# Side-chain replacements in a minibinder for a DUF5348 protein

The target is a DUF5348 domain-containing protein from Ktedonobacteraceae, possibly just one domain of it.

Target sequence: MINQHEGGLSPGVLRYNTHHHKLQLNGQLLTPEVWIEICVFHRWIPGQVQSDAAGWYLQTRNHIGIRLRAGLTARVYVAQSPSCQETPLP

Starting minibinder: SISEESLKKIRKIAVEKFGFYKNKKKYGYIAVRINGRWYLAAFKRENDKPLLIIYADPEVQKILEKLSEEELKKLKILPIDIEIQ

Backbone model:
């Protein structure tokens, strides 16, 4: 099966995983530096998942972030390059 | 990118107009304009870098919209460039 990109690109809703204290998207935990897009401001906004003392945020370019929380619509972002991260198992 | 001088001005305005805390260890709140609408944002300094975090929450935006446009304009900091695909 070779359709891992489609599964990672489908929009979903962010959920909070209480066991790992991380957000998850489409059943996958989001870790720092993972690229996603969230649907806010009536647009898809790309950025990297990051954390701070107040929780999780999406770091966009120009040192601007967007606070992440469960309930936001999101999808995995791969427009920069198809990286090895698209194949999560070693 | 947002300079440190601009971030200091933003924090000063937010404290003076919205009563945000001056504590360096806490966020300050400001208003920013994106696509013609005002949003609440949190200013902080993290790891020697300025960071402005936008709250895209309809409940927060509703509260912000109760402020006068003149007060919001005085706190307008930077238009946020949002890429459209």
């Amino acid at each position: 099966m070779i359709n891992q990109h489609e599964g990672g690109l489908s929009p979903g809703v962010l959920r909070y995983n209480t066991h790992h204290h991380k957000l998850q998207l489409n059943g996958q935990l989001l870790t720092p530096e993972v690229w996603i897009e969230i649907c806010v401001f009536h647009r898809w906004i790309p950025g990297q998942v990051q954390s701070d003392a107040a929780g999780w945020y999406l770091q966009t370019r120009n040192h601007i972030g967007i606070r992440l929380r469960a309930g936001l619509t999101a999808r995995v972002y791969v427009a920069q390059s198809p990286s090895c991260q698209e194949t999560p198992l070693p | 990118s947002i300079s440190e001088e601009s971030l200091k001005k933003i924090r000063k305005i937010a404290v003076e107009k919205f009563g945000f805390y001056k504590n360096k260890k806490k966020y300050g709140y400001i208003a920013v304009r994106i696509n013609g609408r005002w949003y609440l944002a949190a200013f902080k300094r993290e790891n020697d870098k300025p960071l402005l975090i936008i709250y895209a929450d309809p409940e927060v935006q509703k509260i912000l919209e109760k402020l006068s446009e003149e007060e919001l304009k005085k706190l307008k900091i930077l238009p946020i460039d949002i890429e459209i695909q």

Every structure and effect described here comes from computer prediction, not from laboratory measurement.

## Strand 3 and the chain ends

The first mutant changes the binder's Tyr27 to Gln, Ile54 to Tyr and Ile82 to Asp, and the result is a predicted loss. It cannot be placed reliably on the target. In the parent sequence, meaning the best design so far, only Ile54 of the three has steady contacts. Its side chain rests against the target's Phe41 and Ile64, while its backbone hydrogen-bonds to Gly65 and Arg67. Tyrosine may be too bulky here, but the other replacements could also be responsible.

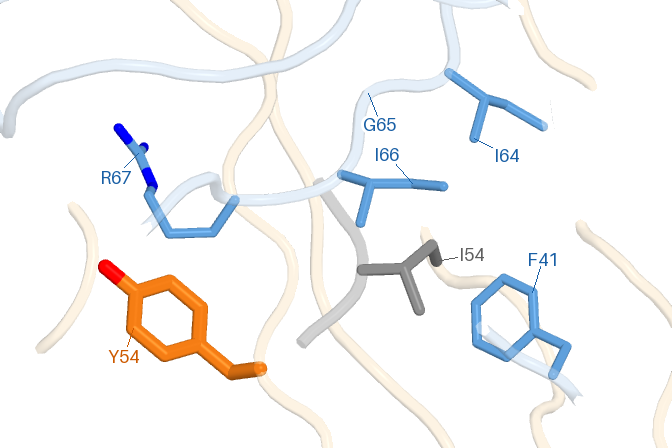
Ile54 to Tyr, overlaid on the earlier pose near Phe41, Ile64, Gly65, Ile66 and Arg67, with the old side chain gray, the new one orange and target residues blue. Dashes in these pictures mark polar contacts in a single prediction; a bond that most other predictions lack is treated as absent in the text.

Changing Ser1 to Thr has a neutral predicted effect. Neither small polar residue holds on to the target from the binder's N-terminus. Elsewhere, binder Asn35 picks up a hydrogen bond to the backbone of target Phe41, without apparent benefit.

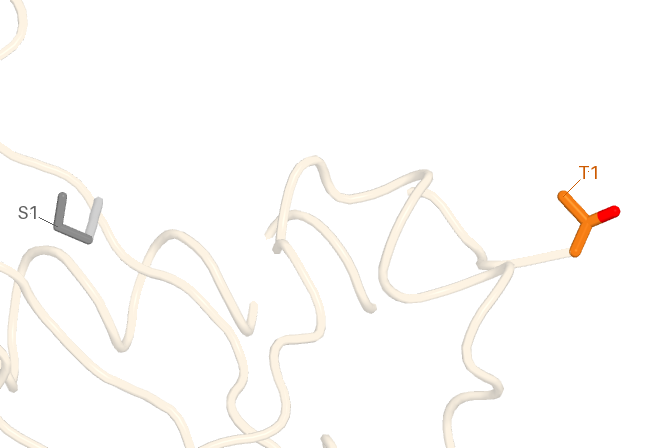
Ser1 to Thr, with the old binder overlaid on the new pose and no target residue close enough to draw.

Glu83 to Asn also leaves the prediction about level. This loop position near the binder's C-terminus makes no lasting target contact with either side chain, which probably explains why its charge is dispensable.

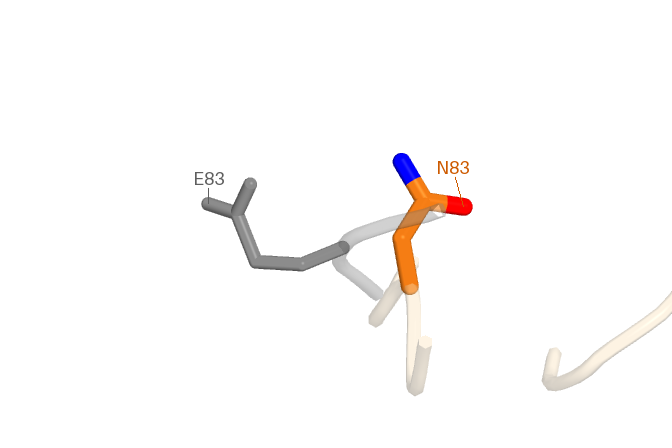
Glu83 to Asn, with the old binder overlaid on the new pose and no target residue in range.

## Around the strand pairing

Replacing Ala56 with Leu brings a large predicted loss. The alanine lies in the loop just after binder strand 3, its methyl group tucked against the target's Val40 and Phe41. With leucine, no dependable complex emerges. Both residues are hydrophobic, so size is the likely problem: a longer side chain may push the chains apart.

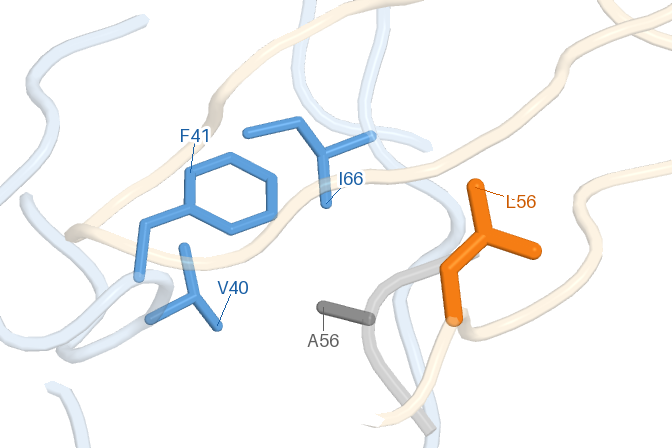
Ala56 to Leu, overlaid on the earlier pose beside target Val40, Phe41 and Ile66.

For Tyr55 to Trp, the predicted effect is negligible. Either aromatic ring can lie against the target's Arg67, as flat rings often do with arginine. The binder shifts, and its Leu7 meets target Ile64, but the larger ring offers no net advantage.

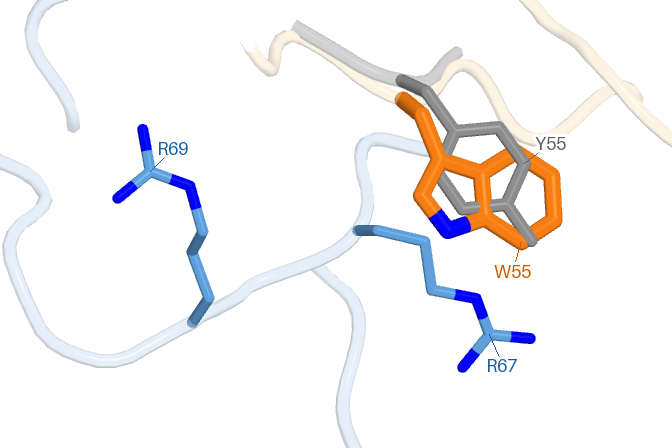
Tyr55 to Trp, with target Arg67 and Arg69.

Ile53 to Asp has a negative predicted effect. In the middle of binder strand 3, isoleucine fits against the target's Tyr57, Gly65 and Arg67. The aspartate mutant has no trustworthy pose. Even with an arginine nearby, a carboxylate seems a poor substitute for hydrocarbon covering an aromatic ring and a glycine.

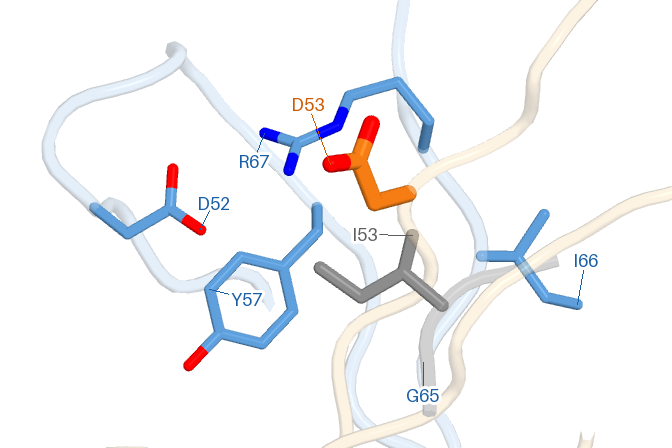
Ile53 to Asp, overlaid on the earlier pose among target Asp52, Tyr57, Gly65, Ile66 and Arg67.

Exchanging Pro50 for Asn yields neither a predicted gain nor a loss. Both residues only graze the target's His63 from binder strand 3, so little seems to depend on the proline ring. A new hydrogen bond from the backbone of binder Ala56 to target Arg69 does not tip the balance.

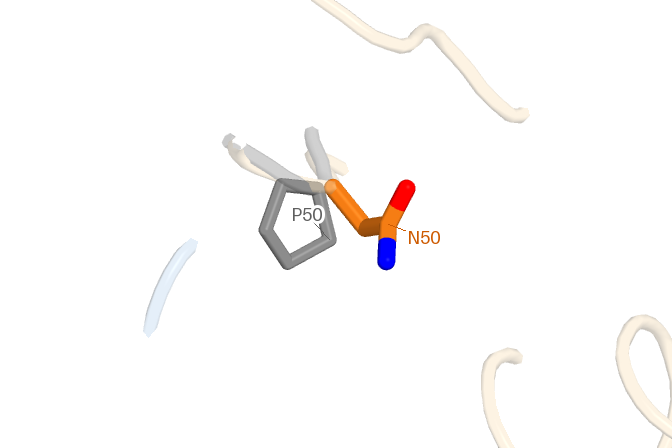
Pro50 to Asn, with no target residue near enough to show.

With Ile53 to Ser, the predicted loss is large. The fit against target Tyr57, Gly65 and Arg67 gives way to an uncertain placement. Serine is uncharged, so charge alone is unlikely to explain the aspartate result. Both replacements remove nonpolar bulk and a branched side chain well suited to β-strands.

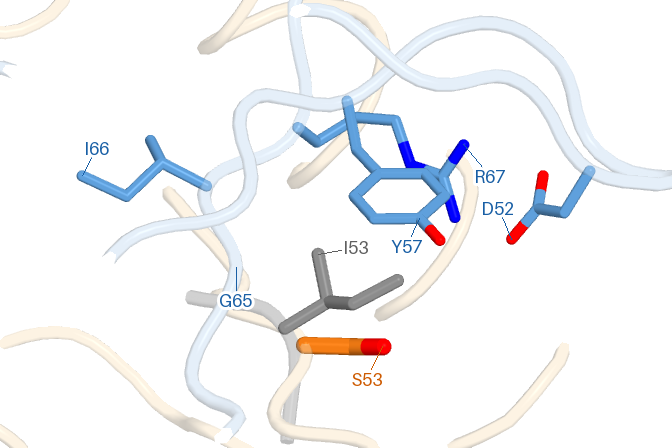
Ile53 to Ser, overlaid on the earlier pose near target Tyr57, Gly65 and Arg67.

## The flanks of the paired strands

Ser1 to Glu makes little difference to the prediction. Where serine had no steady partner, glutamate forms a salt bridge with the target's Arg61. The pose moves, and binder Asp57 settles against target Arg69 in another salt bridge. Such pairs may be worth little on flexible loops, where water competes for the charges.

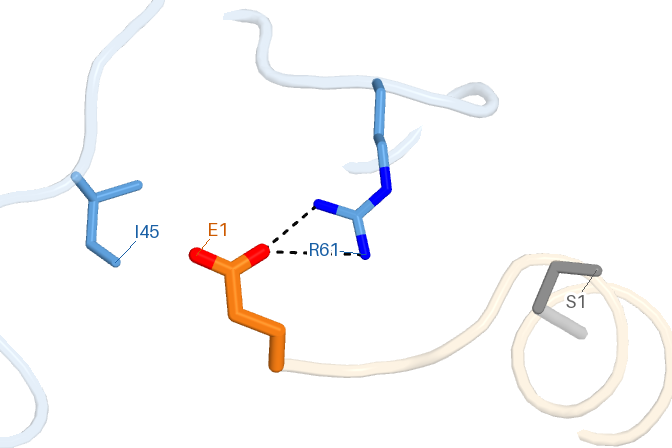
Ser1 to Glu, with the old binder overlaid on the new pose beside target Ile45 and Arg61.

A predicted loss follows from Ile34 to Thr. From binder strand 1, isoleucine leans on the target's Phe41, whereas the threonine mutant finds no convincing pose. Threonine keeps the branching but is smaller and carries a hydroxyl, which may weaken either this hydrophobic contact or the binder's own fold.

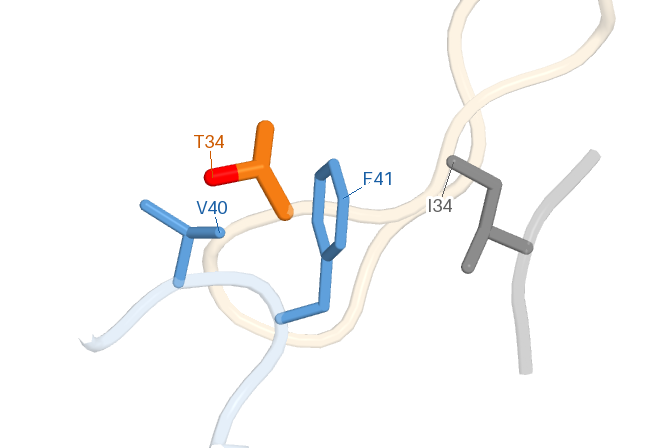
Ile34 to Thr, overlaid on the earlier pose next to target Val40 and Phe41.

Ala42 to Glu produces a predicted gain. Alanine on binder strand 2 has no steady target contact, but the longer glutamate reaches Arg67 and forms a salt bridge. It also comes close to the like-charged target Asp52, a cost the bridge apparently outweighs. Unlike Glu1, this charge sits on a strand beside the central contacts, which may help it count. Glu42 joins the parent sequence.

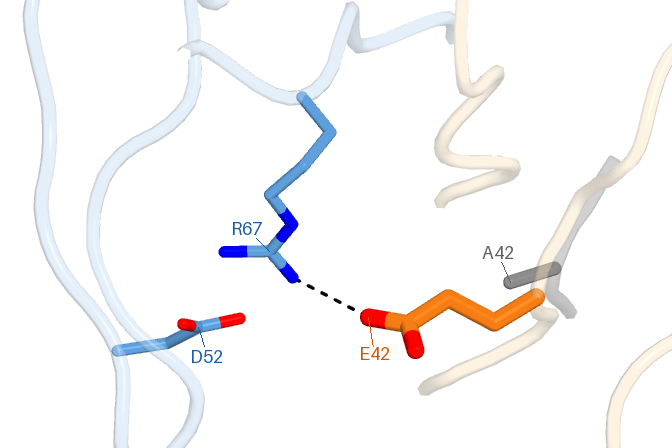
Ala42 to Glu, with target Asp52 and Arg67.

## Strand 3 and its surroundings

The predicted effect of Ile54 to His is strongly negative. In the current parent sequence, Ile54 touches target Ile64 and pairs its backbone with Gly65 and Arg67. The histidine mutant cannot be positioned with confidence. Histidine could in principle make the same backbone bonds, so its polar ring probably fits too poorly to support the pairing.

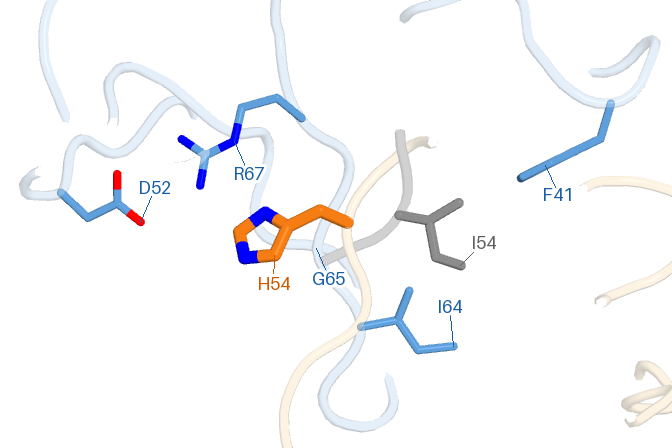
Ile54 to His, overlaid on the earlier pose near target Phe41, Ile64, Gly65 and Arg67.

Ile53 to Ser, now alongside Glu42, again gives a large predicted loss. Isoleucine still lies against target Tyr57, Gly65 and Arg67, and serine again leaves the pose unresolved. The added salt bridge does not appear to compensate for the missing hydrophobic side chain.

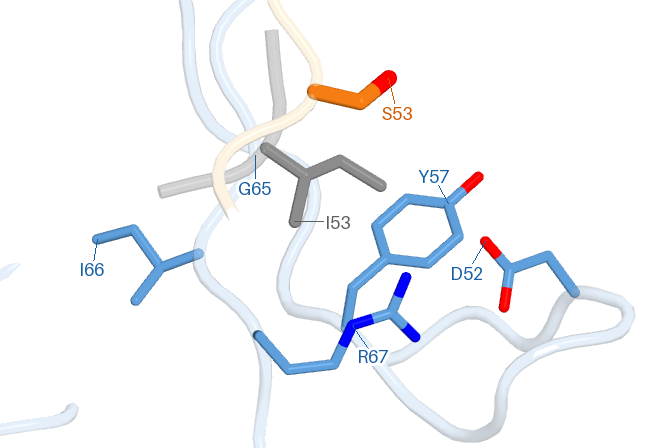
Ile53 to Ser in the Glu42 design, overlaid on the earlier pose near target Tyr57, Gly65 and Arg67.

Turning Ile84 into Met has essentially no predicted effect. Isoleucine in the binder's tail makes no steady contact, and methionine merely brushes target Phe41. Binder Ile34 regains its contact with Phe41 and Asp57 pairs with target Arg69, while Ile54 slips off target Ile64. These changes may roughly cancel.

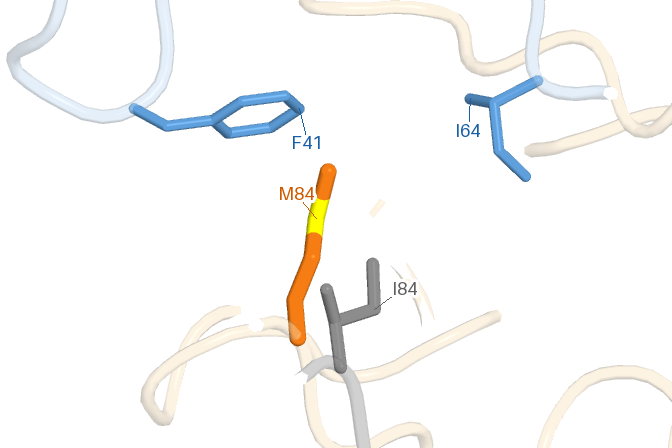
Ile84 to Met, with target Phe41 and Ile64.

The prediction hardly moves for Glu4 to Tyr. Neither side chain on binder helix 1 engages the target consistently, so the added aromatic surface seems to go unused.

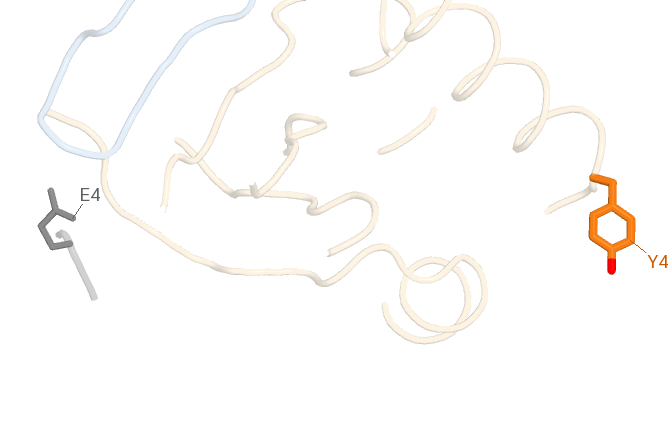
Glu4 to Tyr, with the old binder overlaid on the new pose and no target residue close enough to draw.

Combining Pro50 to Ser, Leu51 to Ala and Ile54 to Thr causes a large predicted loss. All three sit on binder strand 3. In the parent sequence, Pro50's backbone hydrogen-bonds to target His63, Leu51 nestles among Tyr57, His63 and Ile64, and Ile54 touches Ile64 while pairing with Gly65 and Arg67. The mutant has no reliable pose. Stripping hydrophobic surface from the strand is a plausible cause, though no single replacement can be blamed.

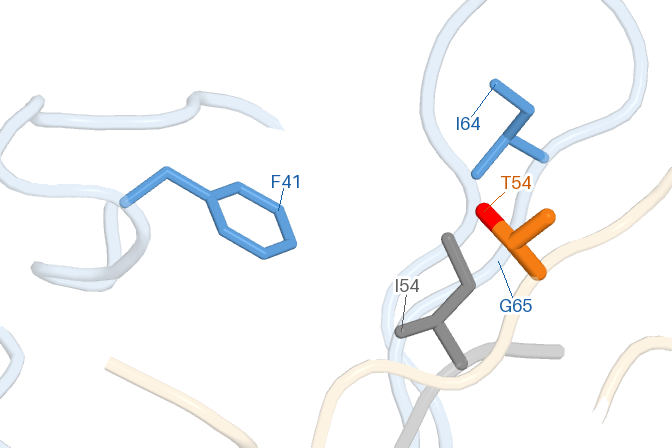
Ile54 to Thr from the triple mutant, overlaid on the earlier pose near target Phe41, Ile64 and Gly65.

## Helix 1 and strands 1 and 2

Together, Glu4 to Leu, Tyr21 to Asn and Glu46 to Gln give a large predicted gain. On binder strand 2, Glu46 only skims target Tyr57, whereas Gln46 hydrogen-bonds to both Tyr57 and Gln59. An amide can donate as well as accept hydrogen bonds, which may suit these neutral partners. Leu4 lightly touches target Asn62 and Ile64, where glutamate had no steady contact. Loop position 21 stays out of contact.

The pose also shifts, bringing binder Ile2, Leu7 and Lys8 against target Phe41, Ile64 and Asn62, respectively. In exchange, binder Tyr39 leaves Phe41, Ile54 leaves Ile64, and Leu52 loses its backbone bond to His63. The new hydrogen bonds and helix contacts may both contribute, but the credit cannot be divided among the replacements. All three enter the parent sequence.

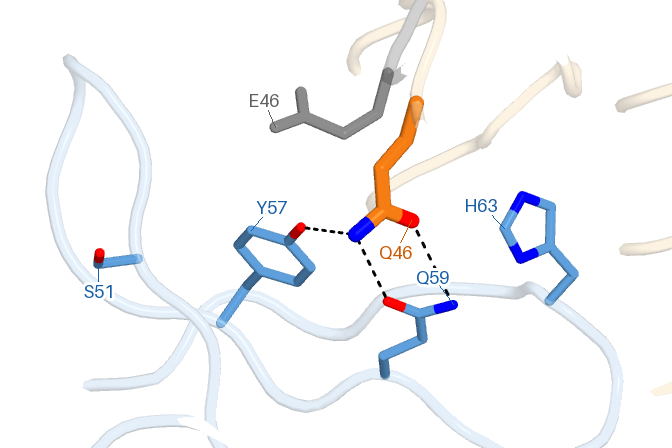
Glu46 to Gln from the triple mutant, with target Ser51, Tyr57, Gln59 and His63.

For Ile30 to Leu, the predicted effect is positive. Neither residue on binder strand 1 makes a steady target contact, so the contacts do not explain the result. Better packing within the binder is one possibility. Leu30 is carried forward.

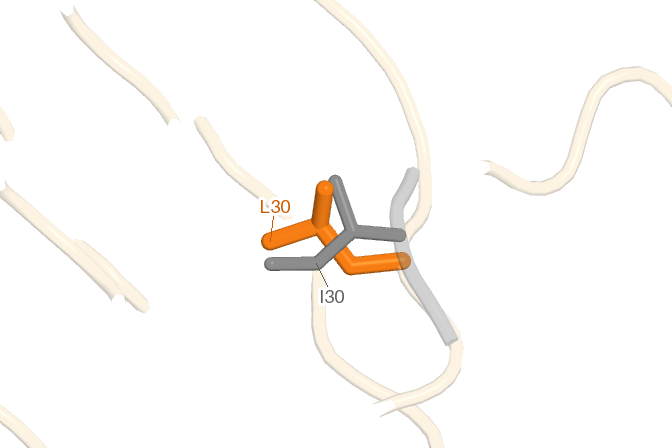
Ile30 to Leu, with no target residue within drawing range.

Lys44 to Pro leads to a large predicted loss. Lysine on binder strand 2 forms a salt bridge with target Asp52, while proline has no steady partner. As the pose shifts, binder Ile2 leaves target Phe41, Leu7 leaves Ile64, and Arg11 loses its hydrogen bond to the Asn62 backbone. Proline lacks a backbone NH and can distort a strand, so the damage may go beyond the missing charge.

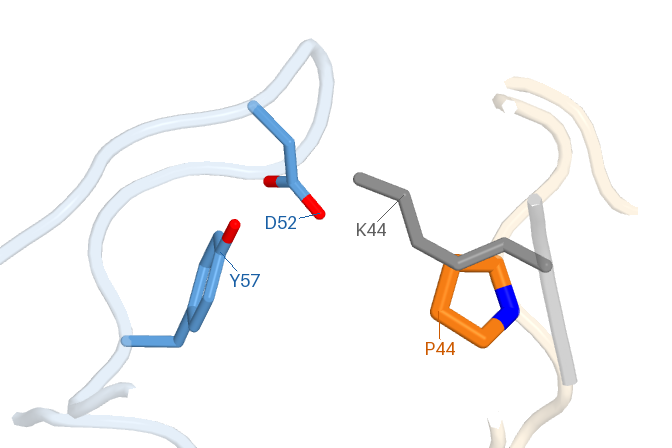
Lys44 to Pro, with target Asp52 and Tyr57.

## The assembled interface

The best design overall carries Leu4, Asn21, Leu30, Glu42 and Gln46. It shows a large predicted gain over the start, and its interface is modelled with confidence.

Final sequence: SISLESLKKIRKIAVEKFGFNKNKKKYGYLAVRINGRWYLAEFKRQNDKPLLIIYADPEVQKILEKLSEEELKKLKILPIDIEIQ

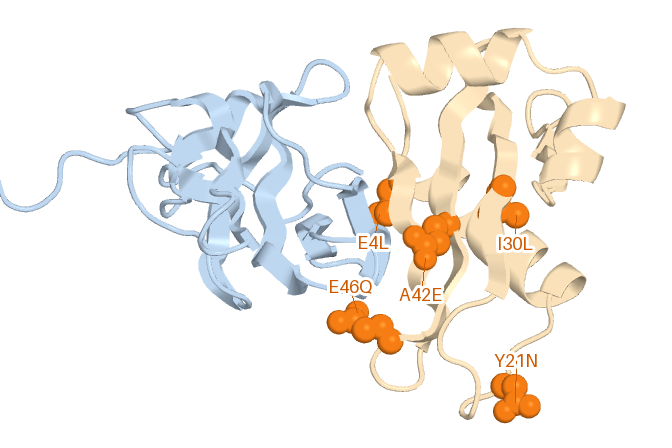
The final complex, with the target pale blue, the binder pale orange and the side chains that differ from the start as orange spheres.

The predictions favor a binder that pairs a strand with the target, through backbone hydrogen bonds from binder Leu52 and Ile54 to target Gly65 and Arg67. Branched hydrophobic side chains suit this strand: Ile53 over target Tyr57 and Gly65, Ile54 beside Phe41 and, on less direct evidence, Leu51 against Tyr57, His63 and Ile64. Position 55 accepts tyrosine or tryptophan against Arg67. Position 56 appears to need a small residue next to Val40 and Phe41, and position 34 fares better as isoleucine than as threonine.

On binder strand 2, the predictions favor polar residues matched to their partners: Glu42 for target Arg67, Lys44 for Asp52 and probably Gln46 for Tyr57 and Gln59. The binder's N-terminal segment extends the modelled interface, with Ile2 on target Phe41, Leu4 on Asn62 and Pro90, Leu7 on Ile64, and Arg11 bonding to the backbone of Asn62 and His63. Leucine is preferred at position 30, although it makes no steady target contact.

The predictions argue against polar residues at binder positions 53 and 54, extra bulk at 56 and proline at 44. They show little reward for the replacements tried at the chain ends, even one that adds a salt bridge.